Student: Which surface of the bacterial UPF0235 protein A2Z13_02755 does this antibody Fv cover?

The target is MTGTSAAFSVRVLPRSAREEVAGIAGDAVRIRLKAPAVENRANEALVRFLSRALGVPCGQVELLAGQRTRHKVVRIHGMSREEIFRRLGLEQPPDQAASLR

The starting antibody is VH: DVQLQESGPSLVKPSQTLSLTCSVTGDDVTDEMWSWIRKFPGNRLEYMGYVDGRGSTNYNPSLKSRISITRDTSKNQYYLDLNSVTTEDTATYYCANHFGDYWGQGTLVTVSA VL: DIVLTQSPATLSVTPGNSVSLSCRASQSVDELFHWYQQKSHESPRLLIKFIDWRLSGIPSRFSGSGSGTDFTLSINSVETEDFGMYFCQQGYNQPLTFGGGTKLEIK

Structure prediction before any mutation:
Amino acid sequence: MTGTSAAFSVRVLPRSAREEVAGIAGDAVRIRLKAPAVENRANEALVRFLSRALGVPCGQVELLAGQRTRHKVVRIHGMSREEIFRRLGLEQPPDQAASLR
Amino acid sequence: DVQLQESGPSLVKPSQTLSLTCSVTGDDVTDEMWSWIRKFPGNRLEYMGYVDGRGSTNYNPSLKSRISITRDTSKNQYYLDLNSVTTEDTATYYCANHFGDYWGQGTLVTVSA
Amino acid sequence: DIVLTQSPATLSVTPGNSVSLSCRASQSVDELFHWYQQKSHESPRLLIKFIDWRLSGIPSRFSGSGSGTDFTLSINSVETEDFGMYFCQQGYNQPLTFGGGTKLEIK
């Protein structure tokens, strides 16, 4: 069975008191990490955080770009973007603009 | 709220160096990868290259030894230098972050005698 | 360089009708494929990232689809503010490249 995968943008907030999803701003999911802004440590911390938050093995979390910056691109194997956002607490209600009439 | 603003000359003579500045507000220039893109007459877009937060660069091979992208962290700016310009370098030049979320307004640079 | 070929070059449409814009890549670009809009006298504006992720503030009438080498931007019920240029862009290989653009104009 071919798996679904999805990529999305992340903005890492390093040296935080706790590790958490801090919402979505524009085109990036903001993620607080305790790790310092050293590229390998931040990347490793991000992979571990997403693995735990999404309930997937670390091997299914792939860093596609931004290895050397706080703005990164991540891919999750075996999960749709809709499901990823739901598990991260970023799911929005259905299109409410149409119901305002 | 991140904002980018290009500045520099609008007219450059052939064989000279085109030099542009991008001023960044709302983000630290060391926190993103910063790019230059240009749009030629006829609507063709060309990605020129980027500089990262540590000062490392990656350039479009078509521009090779003519291009230099640098930054000044104390001024929160990054720069484009394009050497030995010809009329074929006439374009609108944009600064933007590498991932395309933020763009400056663009500046038209005409290369003519 | 990865060549992105957009078609058609110009697409004339009456507001209220739906359109599809095509972009074909010379090799697979995986999911690192994006759509921009550029209206007259404005900078490019990112609409959709990673094939189908519509960004915040982009109207729901825009959607992206495709995979591998064939990608589509769909605009359902075109509005007058949608006229302008549309560019695809790949982020898979350096140098990053853009398609030649599709001009969406009023019929």
């Amino acid at each position: 069975m071919t798996g679904t995968s999805a990529a999305f943008s992340v903005r890492v907030l390093p040296r935080s008191a706790r590790e958490e999803v801090a919402g979505i701003a524009g085109d990036a999911v903001r993620i607080r990490l305790k790790a310092p802004a050293v590229e390998n440590r931040a990347n490793e911390a991000l992979v571990r955080f997403l693995s735990r938050a999404l309930g997937v093995p670390c091997g299914q979390v792939e860093l596609l770009a931004g290895q050397r910056t706080r703005h990164k691109v991540v891919r999750i194997h075996g999960m749709s973007r809709e499901e990823i956002f739901r598990r991260l607490g970023l799911e929005q209600p259905p299109d409410q603009a149409a119901s305002l009439r | 709220d991140v904002q980018l603003q290009e500045s520099g000359p609008s007219l450059v003579k052939p064989s000279q160096t085109l030099s542009l500045t991008c001023s960044v507000t709302g983000d630290d220039v060391t926190d993103e990868m910063w790019s230059w893109i240009r749009k030629f007459p006829g609507n063709r877009l060309e990605y020129m290259g980027y500089v990262d937060g540590r000062g490392s660069t990656n350039y479009n091979p078509s521009l090779k030894s003519r291009i230099s992208i640098t930054r000044d962290t104390s001024k929160n700016q990054y720069y484009l230098d394009l050497n030995s310009v010809t009329t074929e370098d006439t374009a609108t030049y944009y600064c933007a972050n590498h991932f395309g979320d933020y763009w400056g307004q663009g500046t038209l640079v005409t290369v003519s005698a | 360089d990865i060549v992105l070929t957009q078609s058609p070059a110009t697409l004339s449409v009456t507001p209220g009708n739906s359109v599809s814009l095509s972009c074909r890549a010379s090799q697979s670009v995986d999911e690192l494929f994006h759509w921009y809009q550029q209206k007259s006298h404005e900078s490019p504006r990112l609409l959709i990232k990673f094939i189908d992720w519509r960004l915040s503030g982009i109207p729901s009438r825009f959607s992206g689809s495709g995979s591998g080498t064939d990608f589509t931007l769909s605009i359902n019920s075109v509005e007058t503010e949608d006229f302008g240029m549309y560019f695809c862009q790949q982020g898979y290989n350096q140098p990053l490249t853009f398609g030649g653009g599709t001009k969406l104009e009023i019929k």

Tutor: It covers a group of strands with neighboring loops and part of a helix, a surface that mixes arginines with nonpolar patches. All structures and binding effects here are model predictions, not experimental findings. H: and L: mark the antibody's heavy and light chains, each numbered sequentially, and target residues have no prefix.

Student: H:D27, in CDR-H1, forms a salt bridge with R11. What does H:D27M do?

Tutor: Predicted binding is greatly reduced, and the mutant has no reliable pose. Methionine cannot pair with arginine's positive charge, which probably explains the loss.

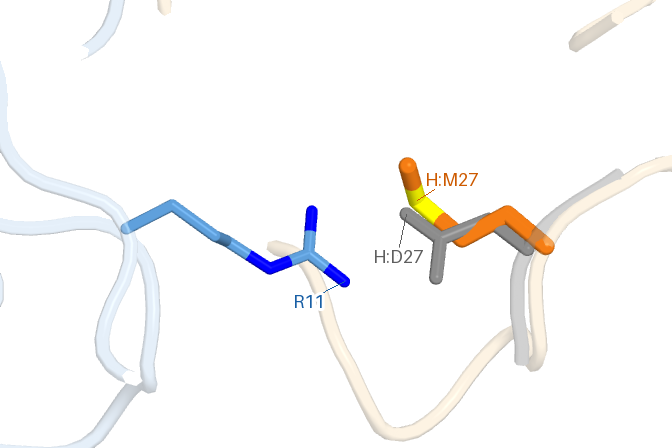
H:D27M is overlaid on the earlier pose near R11, with the old side chain gray, the new one orange and the target blue. Here and below, any dashes link polar atoms that lie close in one sampled model; the text counts only contacts that most of the models share.

Student: In CDR-L2, L:L55 rests against the target's D27. How does L:L55I fare?

Tutor: It is predicted to bind better and becomes the working design. Isoleucine still rests on D27, while L:S56 gains a hydrogen bond to that residue and L:K49 to its backbone. H:D101 no longer sits near D27's like charge, and H:M33 loosens from T69. Branching closer to the backbone may settle the loop more favorably.

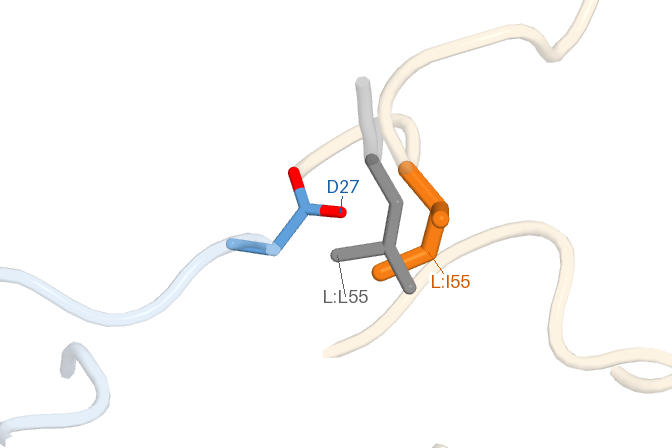
L:L55I is shown beside the target's D27.

Student: Nearby, L:W53 lies against F8, I24, R81 and F85. What about L:W53D?

Tutor: Predicted affinity falls sharply, and the model cannot place the antibody with confidence. A small charged group is presumably a poor substitute for a broad ring on this largely nonpolar patch.

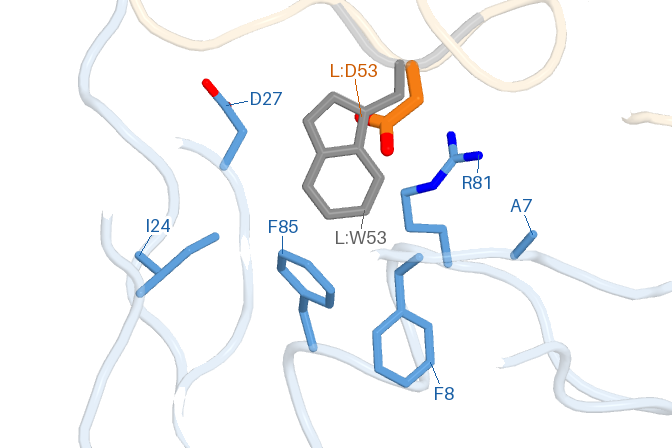
L:W53D is overlaid on the earlier pose among F8, I24, R81 and F85.

Student: H:R54, in CDR-H2, now pairs with E39 and leans on R68. What happens with H:R54Y?

Tutor: Predicted binding is weaker. Tyrosine keeps the contact with R68 but cannot form the salt bridge to E39. The position may prefer a flexible, positive side chain.

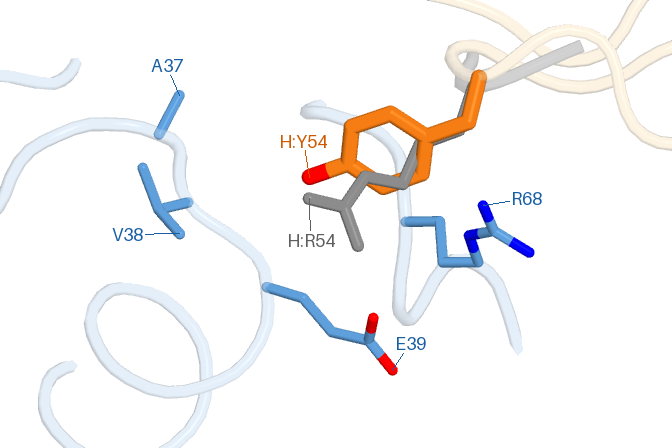
H:R54Y is shown with E39 and R68.

Student: H:D31 makes salt bridges with R11 and R70 and also presses against R70. And H:D31N?

Tutor: Predicted binding is essentially unchanged, so the working design keeps aspartate. Asparagine gives up the salt bridges but stays against R70, and the two backbones form a hydrogen bond. That may compensate, or the charge here may simply contribute little.

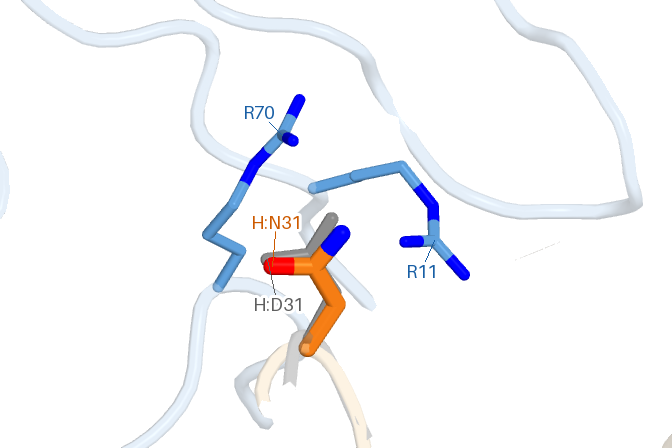
H:D31N is shown with R11 and R70.

Student: H:M33 only grazes G66 and T69. What does H:M33E give?

Tutor: The mutant is predicted to bind worse. Glutamate sits against T69, but the hydrogen bonds from L:S56 to the target's D27 and from L:K49 to its backbone disappear. The new charge gains no salt bridge, so shielding it from water may be costly.

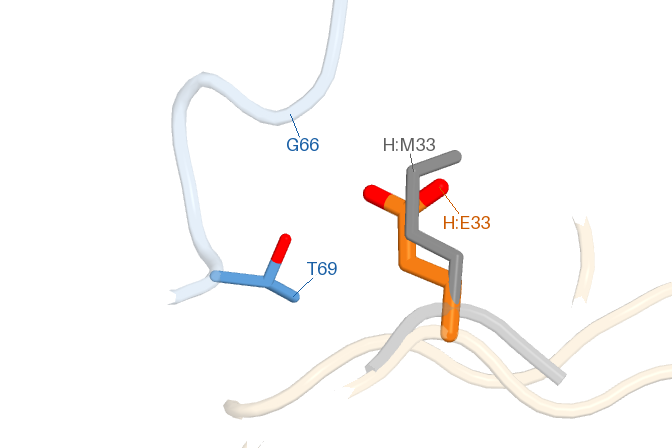
H:M33E is shown with G66 and T69.

Student: In CDR-L1, L:E31 touches S5 and A6, and hydrogen-bonds to S5 and the backbone of A7. What about L:E31L?

Tutor: Predicted affinity rises, and this becomes the working design, carrying L:L55I + L:E31L. Leucine lies along S5, A6 and A7. Covering these small residues with a nonpolar side chain seems to be worth more than the hydrogen bonds, perhaps because glutamate must shed water to make them.

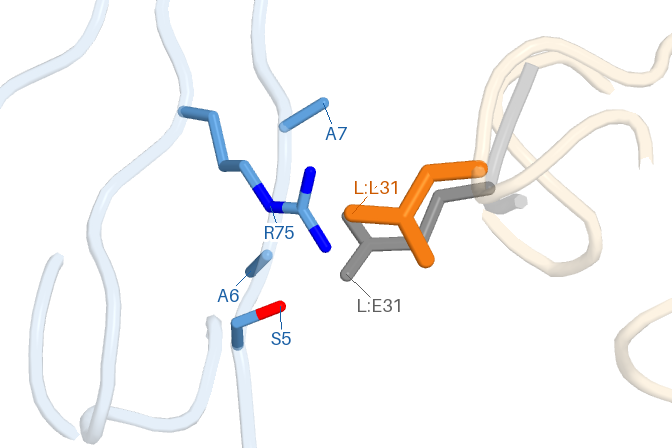
L:E31L is shown with S5, A6, A7 and R75.

Student: In this design, H:R54 just leans on R68. How does H:R54Y fare here?

Tutor: Predicted binding is reduced again. Tyrosine only brushes A37, R68 and R70. There is no E39 salt bridge to lose this time, so a rigid ring may simply fit this spot less well.

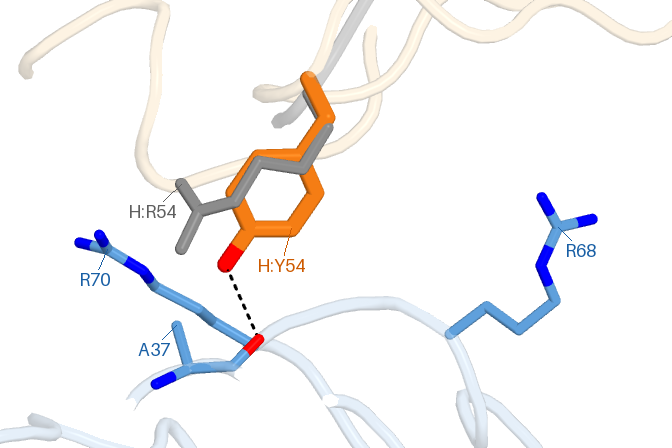
H:R54Y is shown with A37, R68 and R70, with the earlier antibody overlaid on the new pose.

Student: H:E32 forms a salt bridge with R11, and both touches and hydrogen-bonds to H71. What does H:E32S do?

Tutor: Predicted binding is weaker. Serine makes only glancing contact with T69 and H71. It appears too short to engage the histidine properly, and it has no charge to offer R11.

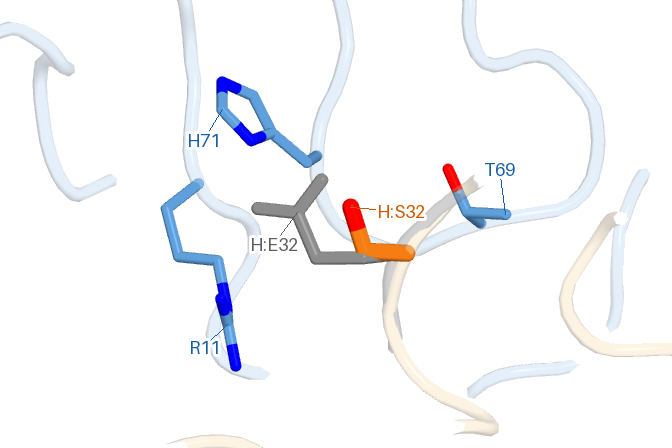
H:E32S is shown with R11, T69 and H71.

Student: H:M33 still only skims G66 and T69. What is the result of H:M33E on the current working design?

Tutor: Predicted affinity falls here too. Glutamate again meets T69, but the light chain's hydrogen bonds survive, so their earlier loss cannot be the whole explanation. The unpaired charge remains a plausible cause, though the contacts don't settle it.

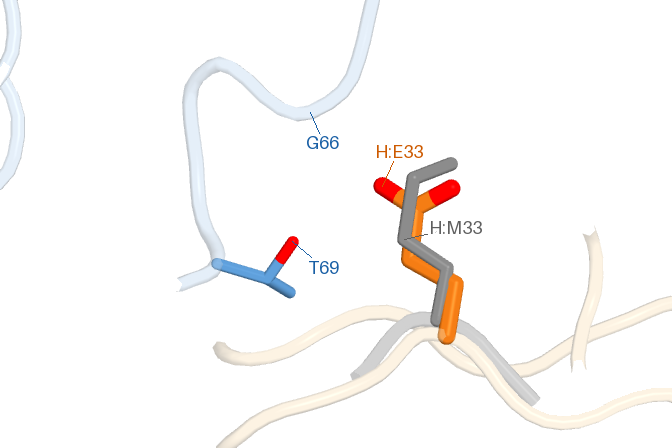
H:M33E is shown beside G66 and T69.

Student: L:W53 now covers F8, R81 and F85. And L:W53D in this setting?

Tutor: It is predicted to bind far worse. Aspartate forms a salt bridge with R81 but leaves both phenylalanines. L:S56 also loses a hydrogen bond to the target's D27, and H:D101 approaches that like charge. A new ion pair apparently cannot repay the lost aromatic packing.

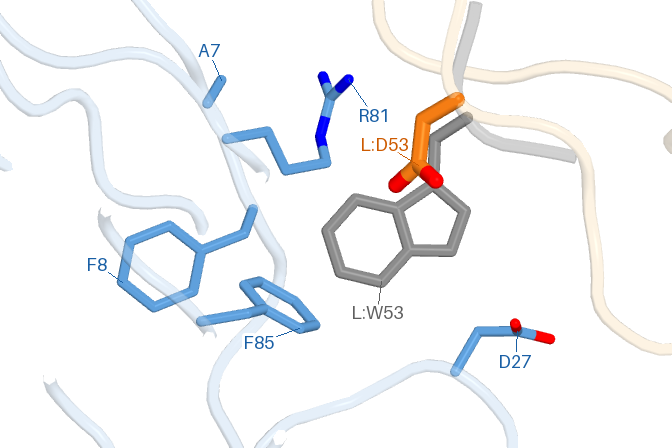
L:W53D is shown with F8, D27, R81 and F85.

Student: Back at H:E32, with its links to R11 and H71, what does H:E32L do?

Tutor: Predicted binding is much weaker. Leucine touches H71 but makes neither the hydrogen bond nor the salt bridge, and L:S56 loses a hydrogen bond to the target's D27. Together with serine, this suggests the position needs the carboxylate, and that bulk alone is no substitute.

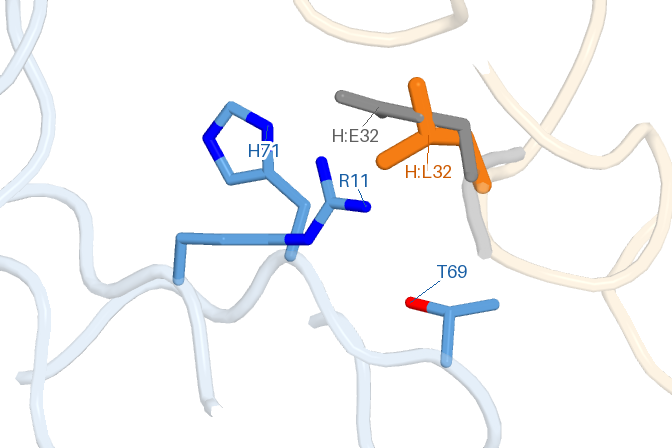
H:E32L is shown with R11, T69 and H71.

Student: L:L31 lies along S5, A6 and A7. What about L:L31T?

Tutor: Predicted affinity drops steeply. Threonine hardly reaches S5, A7 or R75. Both glutamate and leucine extend far enough to lie against the strand, so length probably matters as well as nonpolar character.

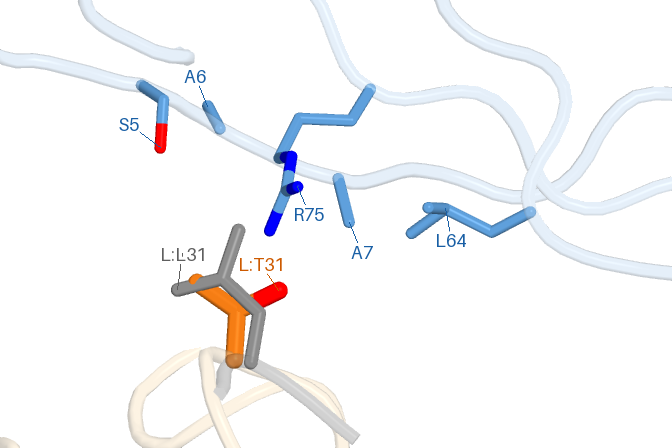
L:L31T is shown with S5, A6, A7 and R75.

Student: H:R54 rests on R68. How does H:R54K compare?

Tutor: Predicted binding stays about the same, and arginine is retained. Lysine rests on R68 too. A long, flexible, positive side chain seems to suffice, without needing arginine's particular head group.

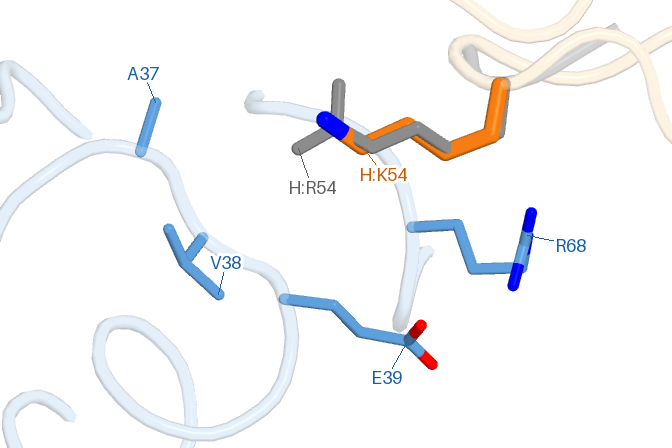
H:R54K is shown with E39 and R68.

Student: H:D52 sits against R68 and forms a salt bridge with it. What happens with H:D52S?

Tutor: Predicted binding is reduced. Serine has no lasting contact with the target, and H:R54 loses touch with R68 as well. The aspartate may hold R68 in place and make two neighboring positive charges tolerable.

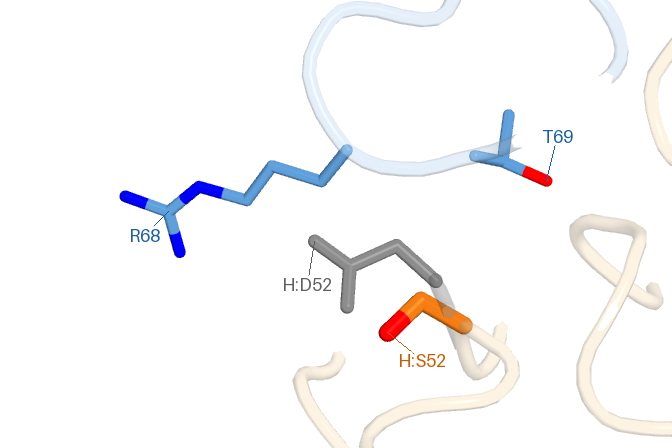
H:D52S is shown with R68 and T69.

Student: L:S56 hydrogen-bonds to the target's D27 through both its side chain and its backbone. And L:S56Y?

Tutor: That mutant is predicted to bind worse. Tyrosine settles against G26 and those hydrogen bonds vanish, while L:K49 presses on D27 and H:D101 comes near its like charge. The ring is probably too large to keep serine's close polar fit.

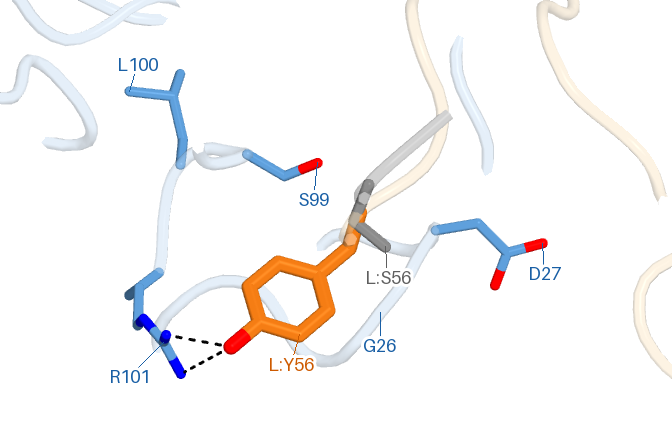
L:S56Y is shown with G26 and D27.

Student: Returning to H:D52 and its salt bridge with R68, what does H:D52A give?

Tutor: Predicted affinity falls. Like serine, alanine makes no persistent contact, and H:R54 again parts from R68. A small neutral residue does worse with or without a hydroxyl, which points to the negative charge as the useful feature.

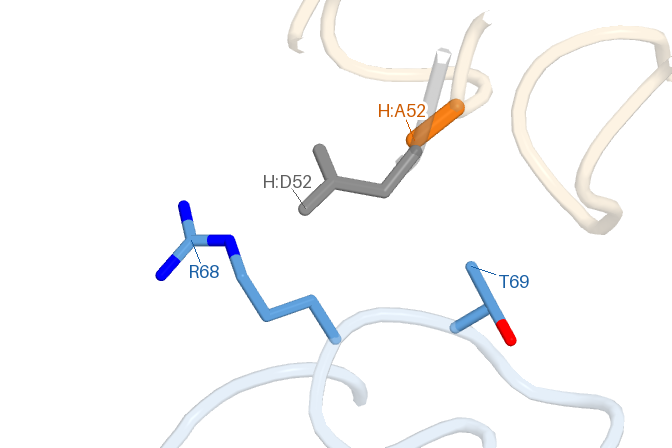
H:D52A is shown with R68 and T69.

Student: Which design comes out best overall?

Tutor: The one carrying L:L55I + L:E31L. Its predicted binding is far stronger than the starting antibody's, and its interface is modelled with confidence.

Its sequence is VH: DVQLQESGPSLVKPSQTLSLTCSVTGDDVTDEMWSWIRKFPGNRLEYMGYVDGRGSTNYNPSLKSRISITRDTSKNQYYLDLNSVTTEDTATYYCANHFGDYWGQGTLVTVSA VL: DIVLTQSPATLSVTPGNSVSLSCRASQSVDLLFHWYQQKSHESPRLLIKFIDWRISGIPSRFSGSGSGTDFTLSINSVETEDFGMYFCQQGYNQPLTFGGGTKLEIK

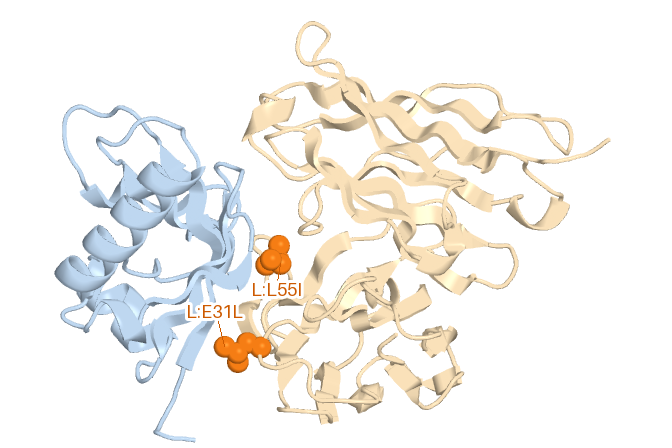
The final complex shows the target in pale blue, the antibody in pale orange and the changed side chains as orange spheres.

Student: So what does this target want from a binder?

Tutor: The predictions favor acidic heavy-chain residues facing the arginines: H:D27 and H:E32 at R11, with H:E32 also bonding to H71, and H:D52 at R68. H:D31 tolerates asparagine, and H:R54 tolerates lysine.

On the light chain, they favor tryptophan at L:53 over F8 and F85, leucine at L:31 along S5 to A7, and isoleucine at L:55 with serine at L:56 beside the target's D27. H:F99 and L:F50 also pack on the strands, and L:D30 and L:D52 pair with R75 and R81, though no mutant tests these.

The predictions argue against removing the charge at H:27, H:32 or H:52, trading the tryptophan for an acid, shortening L:31 to threonine, putting glutamate at H:33, or placing tyrosine at H:54 or L:56.